# Antibody loop replacements against a HicA family toxin

Target, a type II toxin-antitoxin system HicA family toxin from Pseudomonadota: MNGREFVRRARGYAKRTSQAFSFDARRGKGSHGVLYLGDRRTVVQHGELKPGTLRNMLRQLEIPKEDF

Starting antibody Fv: VH: QVQLVQSGSEVKKPGASVTVSCKASGYNFLLYAIHWVRQAPGQGLEWIGWILPSNGLTNYGQKFEDRVSMTRETSISTAYMELRSLRSDDTAVYYCLTRDHLTPESAAYWGQGTLVTVSS VL: DIQMTQSPSTLSASVGDRVTITCRASQTIGFLLAWYQQKPGKAPNILIYKADNLANGVPARFSGGGSGTEFTLTISGLQPDDFATYYCQQSANNRTTFGQGTKVEIK

Predicted complex (target, then binder):
Amino acid sequence: MNGREFVRRARGYAKRTSQAFSFDARRGKGSHGVLYLGDRRTVVQHGELKPGTLRNMLRQLEIPKEDF
Amino acid sequence: QVQLVQSGSEVKKPGASVTVSCKASGYNFLLYAIHWVRQAPGQGLEWIGWILPSNGLTNYGQKFEDRVSMTRETSISTAYMELRSLRSDDTAVYYCLTRDHLTPESAAYWGQGTLVTVSS
Amino acid sequence: DIQMTQSPSTLSASVGDRVTITCRASQTIGFLLAWYQQKPGKAPNILIYKADNLANGVPARFSGGGSGTEFTLTISGLQPDDFATYYCQQSANNRTTFGQGTKVEIK
């Protein structure tokens, strides 16, 4: 899963759970954005997300793995 | 050490407004939301809302939407909650709090509370 | 808003007892529930996050359970320091809410 797909899925999760969602892509060329889900945030890296990075992002956003 | 230090107690008349401040230290203020919660004497905890310090986005409890404003000043790591059109039933201790959701410890840090008394 | 209902409202117990406090959500909140302990004149302290994770520095006699709409806080071997009021809090949506509280009193 890459960063773009992660943002897309997180937006869907926010809608299903009635949570505020925003993504700030202002972090410069080829760089990361900051994703906000409710009162939580995570950094979304450009490109392919390694399994450990993905797990940590879901933990920081408090998204159950099975619901993503 | 993470600390949230709130402004001192306030006595107000009905119809007035109050602003409570919450100064954060010991962490990057931009990382975590600041929640505001109140507790009337002998009552439970009531969530008022939160603010994201990084972008100023707010989310208010339905009961408070028309009367509350939350702001922050990032240069001094301080959040503010204004409650307008005060009534006697707004008498409460007002807390700010934050949760460290970025570490596995998931610690929670509360301000010391600010007593706001609304009386004629 | 998601309503959180705690039971019982008051619980009388003795040192050494095992006590269980229940929190019910008006709709599913998954595992996004926290438990707090509050003593008179003090700010609350977090005990449990994500339904069953013990917060740092919290004694092992505290445990959490449940998911979806039904959650429990259990104190195994109640200590004098545990006589306090306990609150659950949901964080599953934009407008987080607390239960009304459970006061644990000495019998």
């Amino acid at each position: 899963m890459n960063g773009r797909e992660f943002v897309r899925r997180a937006r869907g999760y926010a809608k299903r759970t009635s949570q505020a969602f925003s993504f700030d892509a202002r972090r410069g060329k080829g760089s990361h954005g900051v994703l906000y889900l409710g009162d939580r945030r995570t950094v979304v890296q450009h490109g392919e997300l390694k399994p450990g990075t993905l797990r940590n992002m879901l933990r920081q956003l408090e998204i159950p793995k099975e619901d993503f | 050490q993470v600390q949230l230090v709130q402004s001192g107690s306030e006595v107000k008349k009905p119809g007035a407004s109050v602003t409570v401040s919450c100064k954060a230290s010991g962490y990057n203020f931009l990382l975590y939301a600041i929640h505001w919660v109140r507790q009337a004497p002998g009552q439970g905890l009531e969530w008022i809302g939160w603010i994201l310090p990084s972008n100023g986005l707010t989310n208010y409890g339905q009961k408070f939407e028309d009367r509350v404003s939350m702001t922050r000043e990032t240069s001094i790591s301080t959040a503010y909650m204004e409650l307008r059109s005060l009534r006697s039933d707004d008498t409460a201790v007002y807390y700010c709090l934050t949760r460290d959701h970025l570490t596995p410890e998931s610690a929670a840090y509360w301000g010391q509370g600010t007593l706001v008394t609304v009386s004629s | 808003d998601i309503q959180m209902t705690q039971s019982p409202s008051t619980l009388s117990a003795s040192v050494g007892d095992r006590v269980t406090i229940t929190c019910r959500a008006s709709q599913t909140i998954g595992f996004l529930l926290a438990w707090y302990q509050q003593k008179p004149g003090k700010a609350p302290n977090i005990l449990i996050y994500k339904a069953d994770n013990l917060a740092n520095g919290v004694p092992a006699r505290f445990s959490g359970g449940g998911s979806g709409t039904e959650f429990t806080l259990t104190i195994s071997g109640l200590q004098p320091d545990d006589f306090a009021t306990y609150y659950c809090q949901q964080s599953a949506n934009n407008r987080t809410t607390f239960g009304q509280g459970t006061k644990v009193e000495i019998k």

Binder residues are labelled heavy or light and numbered sequentially along each chain; unlabelled residues are the target's. All structures and binding outcomes here came from computation, not measurement.

At the start, the heavy chain covered target Y36 through R41, with heavy H35 hydrogen-bonded to D39, and CDR-H3 reached helical R59 and Q60. The light chain met the S18–A20 loop, E62 and P64.

## The surface around Y36 and R40

The variant combining heavy S54A, heavy H101T and light N94D gained predicted affinity and became the working design. Both smaller heavy side chains gave up hydrogen bonds, to Y36 and the R41 backbone respectively, and heavy L30 lost its bond to R41. Light D94 kept the A20 backbone bond, lost the one to S18 and picked up G38, while the light S91 backbone bonded to R40. No single replacement could be credited.

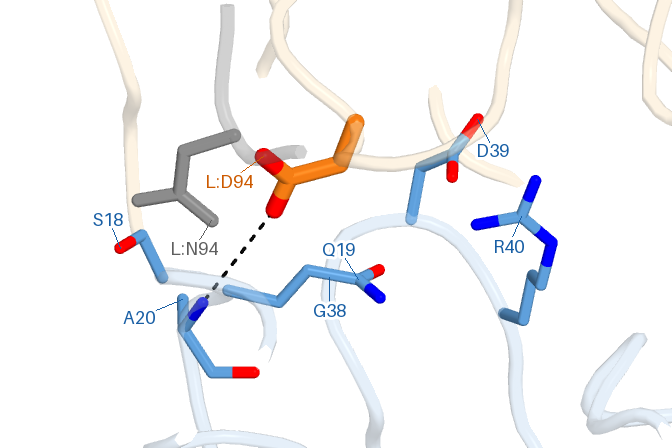
Light N94D near Q19, A20 and G38, with the old side chain gray, the new one orange and target residues blue. Here and below, any dashes link polar atoms that lie close in one sampled model; some don't hold up in repeat predictions, and the text doesn't count them.

Heavy L52R with heavy P104E was modelled as a far worse binder, with no reliable placement on the target. The leucine had rested against Y36 and D39, and the proline against R59. Either charge looked complementary, but arginine may have been too long, or removing proline may have loosened CDR-H3.

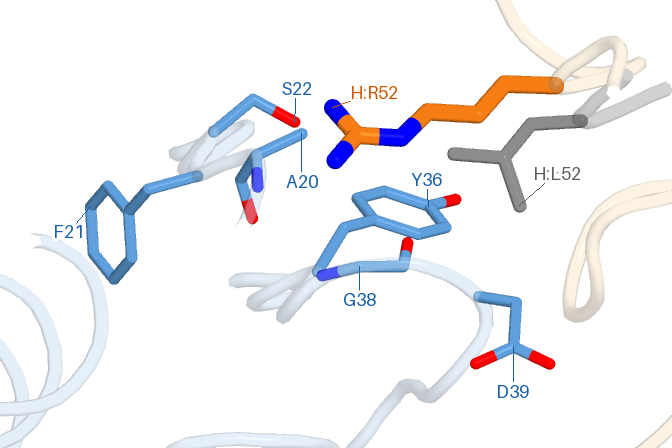
Heavy L52R near Y36, G38 and D39, overlaid on the earlier pose.

Against this target, heavy A54S plus heavy T101N was predicted to bind worse than the working design. The serine regained its Y36 hydrogen bond and bonded to R27 through its backbone, and the asparagine bonded to the Q60 backbone. Light S91, however, lost R40. New hydrogen bonds must repay the cost of shedding water, and these perhaps did not.

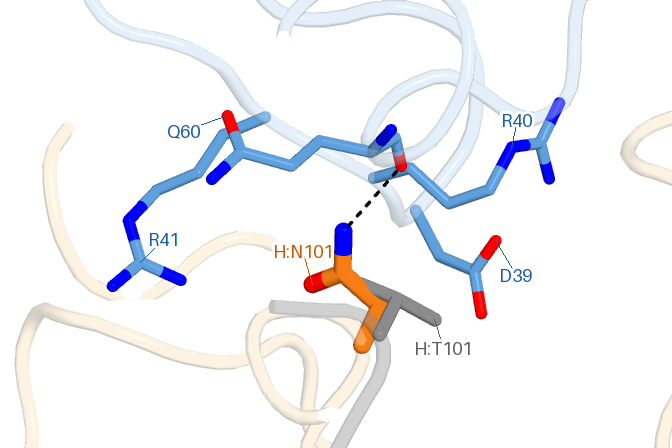
Heavy T101N beside R40 and Q60.

## The edge at E62 and P64

The heavy L31H, heavy P104I and light L32F variant roughly kept its predicted affinity and was not adopted. Histidine sat closer against R41 and phenylalanine extended from E62 to P64, but isoleucine only grazed R59 and light S91 lost R40. Gains and losses may have cancelled.

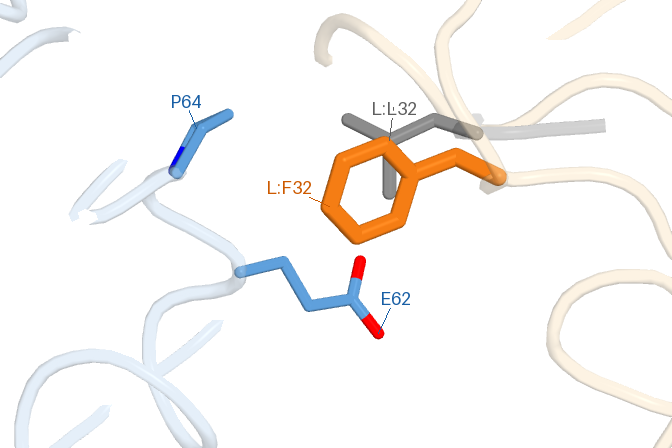
Light L32F beside E62 and P64.

Light F31D, L32D and N93D together gave a far worse computed binder, without a credible pose. The first two removed hydrophobic cover from P64 and E62, while light N93 had only skimmed T17–Q19. Clustering carboxylates near acidic E62 plausibly added repulsion.

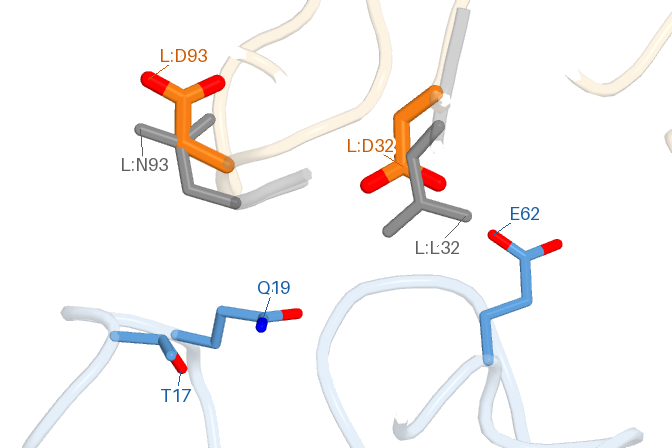
Light N93D and L32D with T17, Q19 and E62.

Compared with the working design, heavy L57Y plus heavy S106R was a worse predicted binder. Heavy 57 made no lasting contact as either residue. The arginine turned a glancing approach to E62 into a salt bridge, but backbone bonds from heavy T103 to R59 and light S91 to R40 disappeared, suggesting that the loops shifted to accommodate it.

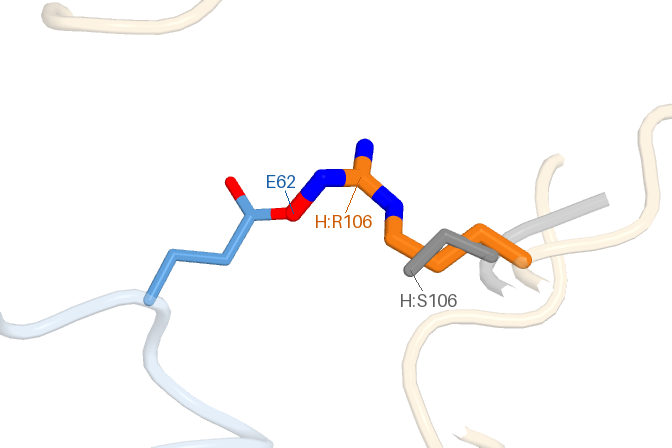
Heavy S106R beside E62.

## The CDR3 loops and the target's arginines

The heavy L31M and L102D variant lost predicted affinity. Methionine brushed R41 as leucine had. Aspartate kept the backbone bond to R59 and formed a salt bridge with R41, but gave up leucine's packing against Q60. An exposed ion pair may have been poor compensation.

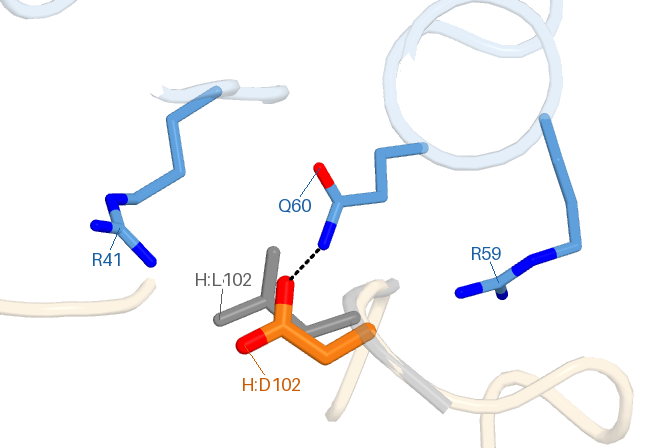
Heavy L102D among R41, R59 and Q60.

Light S91Q alone was modelled as a better binder and was carried forward. Its backbone bond to R40 persisted, and light D94 lost contact with G38. The gain belonged to this replacement, though the contacts did not explain it.

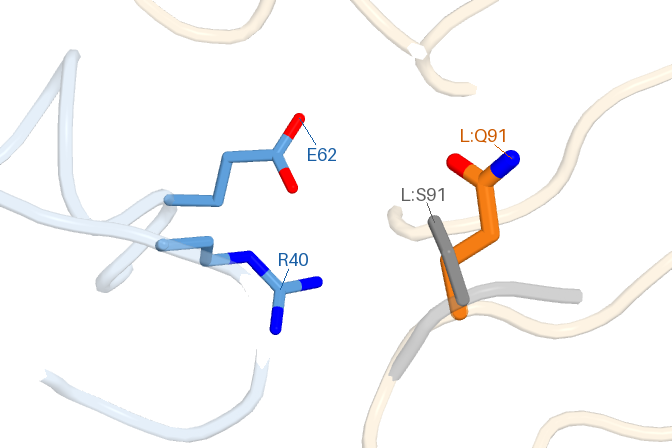
Light S91Q near R40 and E62.

Heavy L31Y with heavy L102P was predicted to bind far worse than the working design and found no dependable pose. Heavy L31 had been marginal at R41, whereas heavy L102 lay against R41 and Q60 and bonded to R59 through its backbone. Proline lacks an amide hydrogen and restricts the backbone, so it may have disrupted that arrangement, although the tyrosine could have contributed.

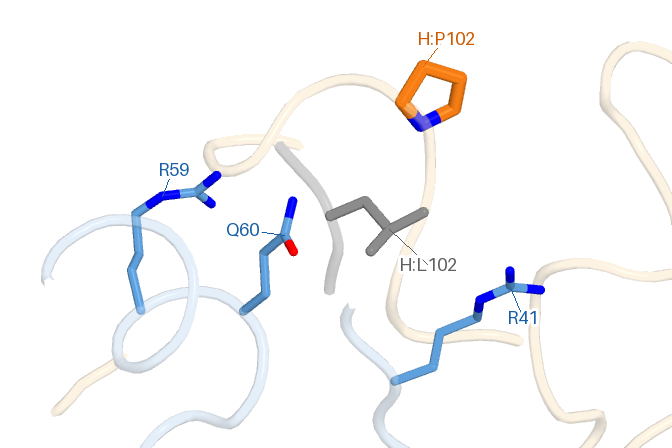
Heavy L102P near R41, R59 and Q60, overlaid on the earlier pose.

The heavy R99Y and light D94M variant lost much of its predicted affinity, and its placement was also uncertain. Despite lying near positively charged R40, heavy R99 had formed salt bridges with D39 and E62, which tyrosine could not replace. Methionine also removed the polar side chain facing the A20 backbone.

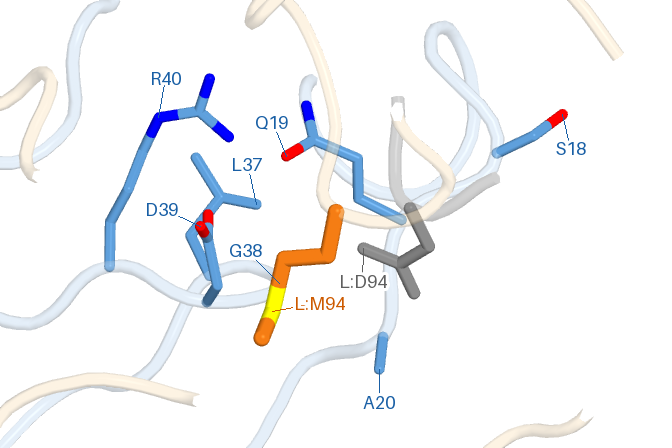
Light D94M near Q19, A20 and G38, overlaid on the earlier pose.

## CDR-H2 and the S18–A20 loop

Heavy L30D with heavy L52Q gave a better computed binder, the next working design. Heavy 30 went from grazing R41 to bonding with it through the backbone. Glutamine kept leucine's contact with Y36 and traded D39 packing for a hydrogen bond to the G38 backbone, while heavy A54 settled against Y36. An amide plausibly suited this mix of aromatic ring and exposed backbone.

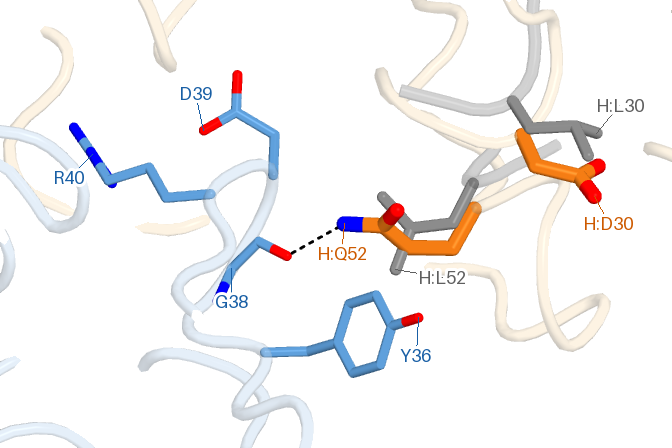
Heavy L52Q and L30D with Y36, G38 and D39.

Reverting heavy Q52L and light D94N together made a worse predicted binder than the working design. Leucine returned to D39 and lost the G38 bond, while asparagine matched aspartate's contacts. A new salt bridge from heavy D30 to R27 did not rescue it. This pointed toward heavy Q52 mattering, though the lost charge at light 94 could also have counted.

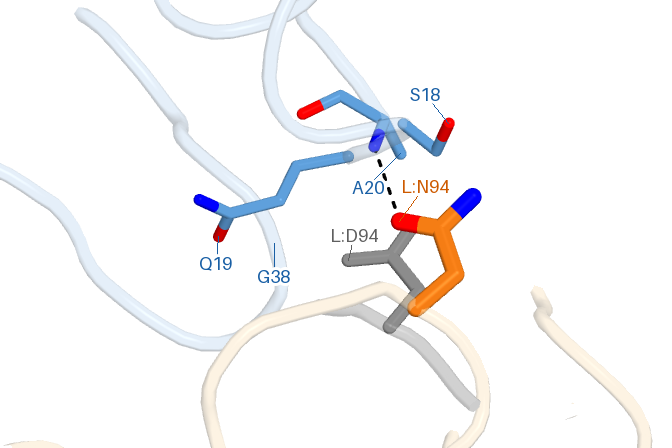
Light D94N beside Q19 and A20.

The heavy A54G, light L32Y and light D94T variant lost predicted affinity. Glycine gave up most of alanine's contact with Y36, although heavy N55 now met the ring. Threonine kept the A20 bond but lost Q19, and tyrosine added a bond to the E62 backbone. The lost packing may have outweighed that addition.

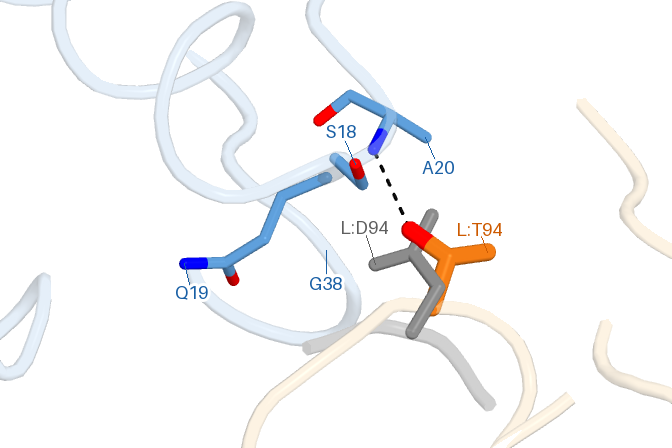
Light D94T near Q19 and A20.

## CDR-H3 and the light-chain rim

Heavy Y32L with heavy S106I was modelled as a better binder and became the working design. Heavy 32 stayed clear of the target and heavy 106 still only brushed E62. Heavy D30 even lost its R41 bond, and heavy L102 its Q60 packing. The contacts did not account for the gain; better packing within the antibody was one possibility.

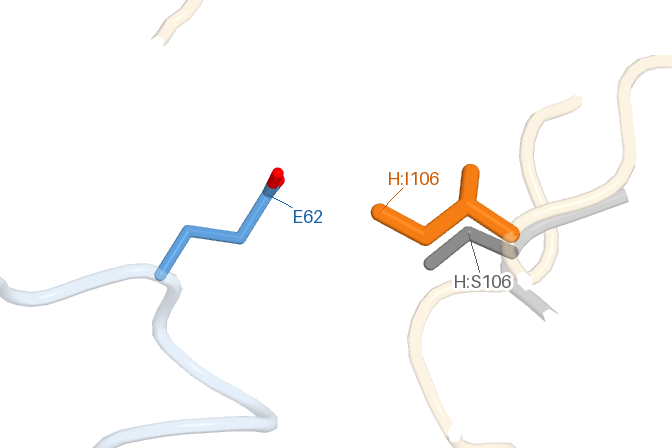
Heavy S106I near E62.

Relative to that design, heavy T103V, heavy I106R and light D94A together were predicted to bind worse. Heavy 103 lost its backbone bond to R59, and this time arginine held no contact. Alanine exchanged the Q19 and A20 contacts for a backbone bond with S18. Heavy A54 also left Y36, and extra packing at D39, R40 and Q60 apparently did not compensate.

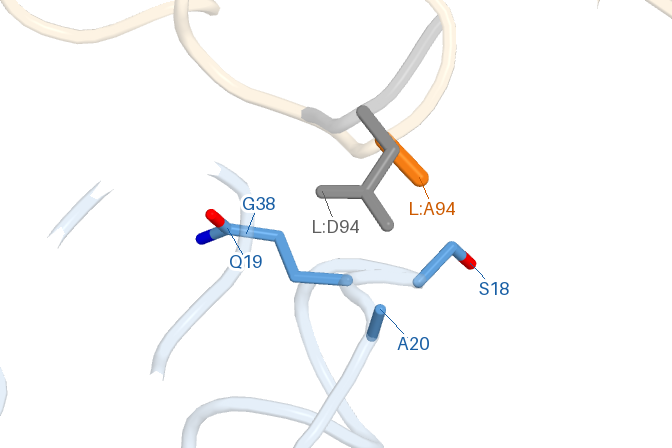
Light D94A beside S18, Q19 and A20.

The light F31Y variant kept about the same predicted affinity and was set aside. Both rings lay against P64, and the hydroxyl added no contact.

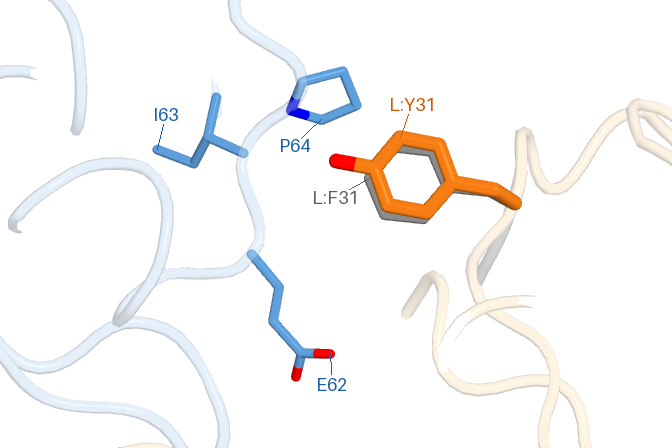
Light F31Y beside P64.

Heavy L31P, heavy I106K and light F31W together gave a worse computed binder. Proline kept the R41 contact, and tryptophan covered E62 as well as P64. Lysine reached E62 and bonded to the R59 backbone, but brought its positive charge close to R59's. That repulsion, or heavy A54 slipping off Y36, may have been the cost.

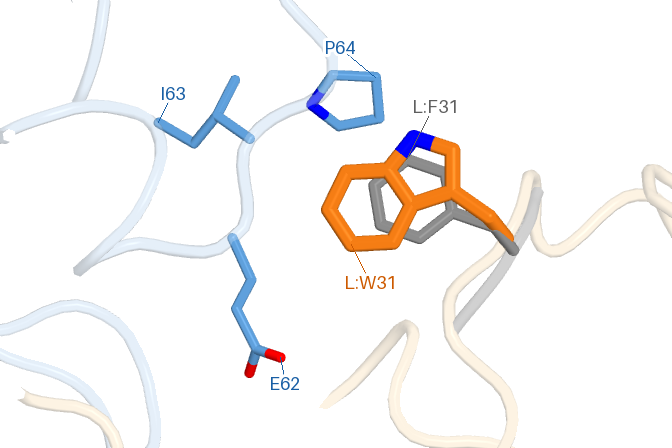
Light F31W beside E62 and P64.

Light D52S plus N93T was predicted to bind about as well as the working design, which stayed unchanged. Light 52 remained out of contact, and threonine only skimmed T17–Q19 where asparagine had rested on S18. Both positions seemed tolerant.

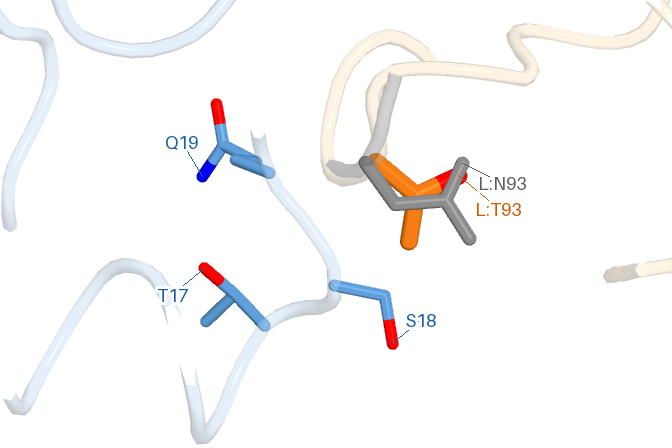
Light N93T near T17, S18 and Q19.

## What the target wanted

The best design carried heavy L30D, Y32L, L52Q, S54A, H101T and S106I, with light S91Q and N94D. It was predicted to bind far better than the start, with a confidently modelled interface.

Its sequence: VH: QVQLVQSGSEVKKPGASVTVSCKASGYNFDLLAIHWVRQAPGQGLEWIGWIQPANGLTNYGQKFEDRVSMTRETSISTAYMELRSLRSDDTAVYYCLTRDTLTPEIAAYWGQGTLVTVSS VL: DIQMTQSPSTLSASVGDRVTITCRASQTIGFLLAWYQQKPGKAPNILIYKADNLANGVPARFSGGGSGTEFTLTISGLQPDDFATYYCQQQANDRTTFGQGTKVEIK

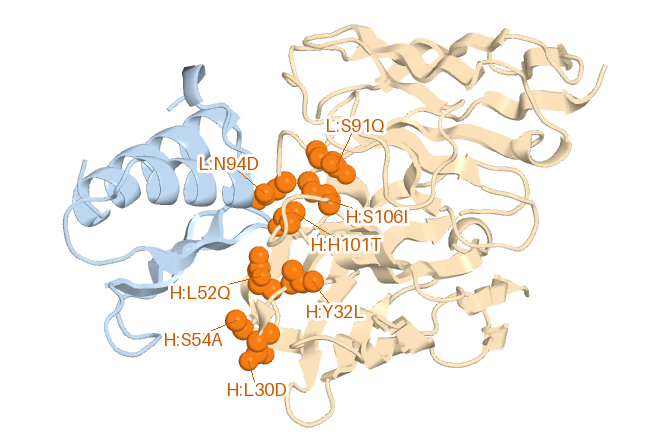
The final complex, with the target pale blue, the binder pale orange and changed side chains as orange spheres.

The predictions favored a polar center, with heavy H35 hydrogen-bonded to D39 and heavy R99 bridging D39 and E62. Around it, they favored heavy W50 over A20 and G38, glutamine at heavy 52 for Y36 and the G38 backbone, and a small alanine at heavy 54. Heavy L102, T103 and P104 held the R59 helix, largely through backbone bonds. On the light chain, the preferences were glutamine at 91, aspartate at 94 facing Q19 and A20, phenylalanine or tyrosine at 31 against P64, and a hydrophobic residue at 32 against E62.

The predictions went against variants with acids clustered near E62, a basic residue at heavy 106 or 52, proline or aspartate at heavy 102, or loss of heavy R99. Those replacements all came in combinations, so individual blame stayed uncertain. Added salt bridges repeatedly failed to improve predicted binding, and preserving the existing backbone bonds and packing looked the safer course.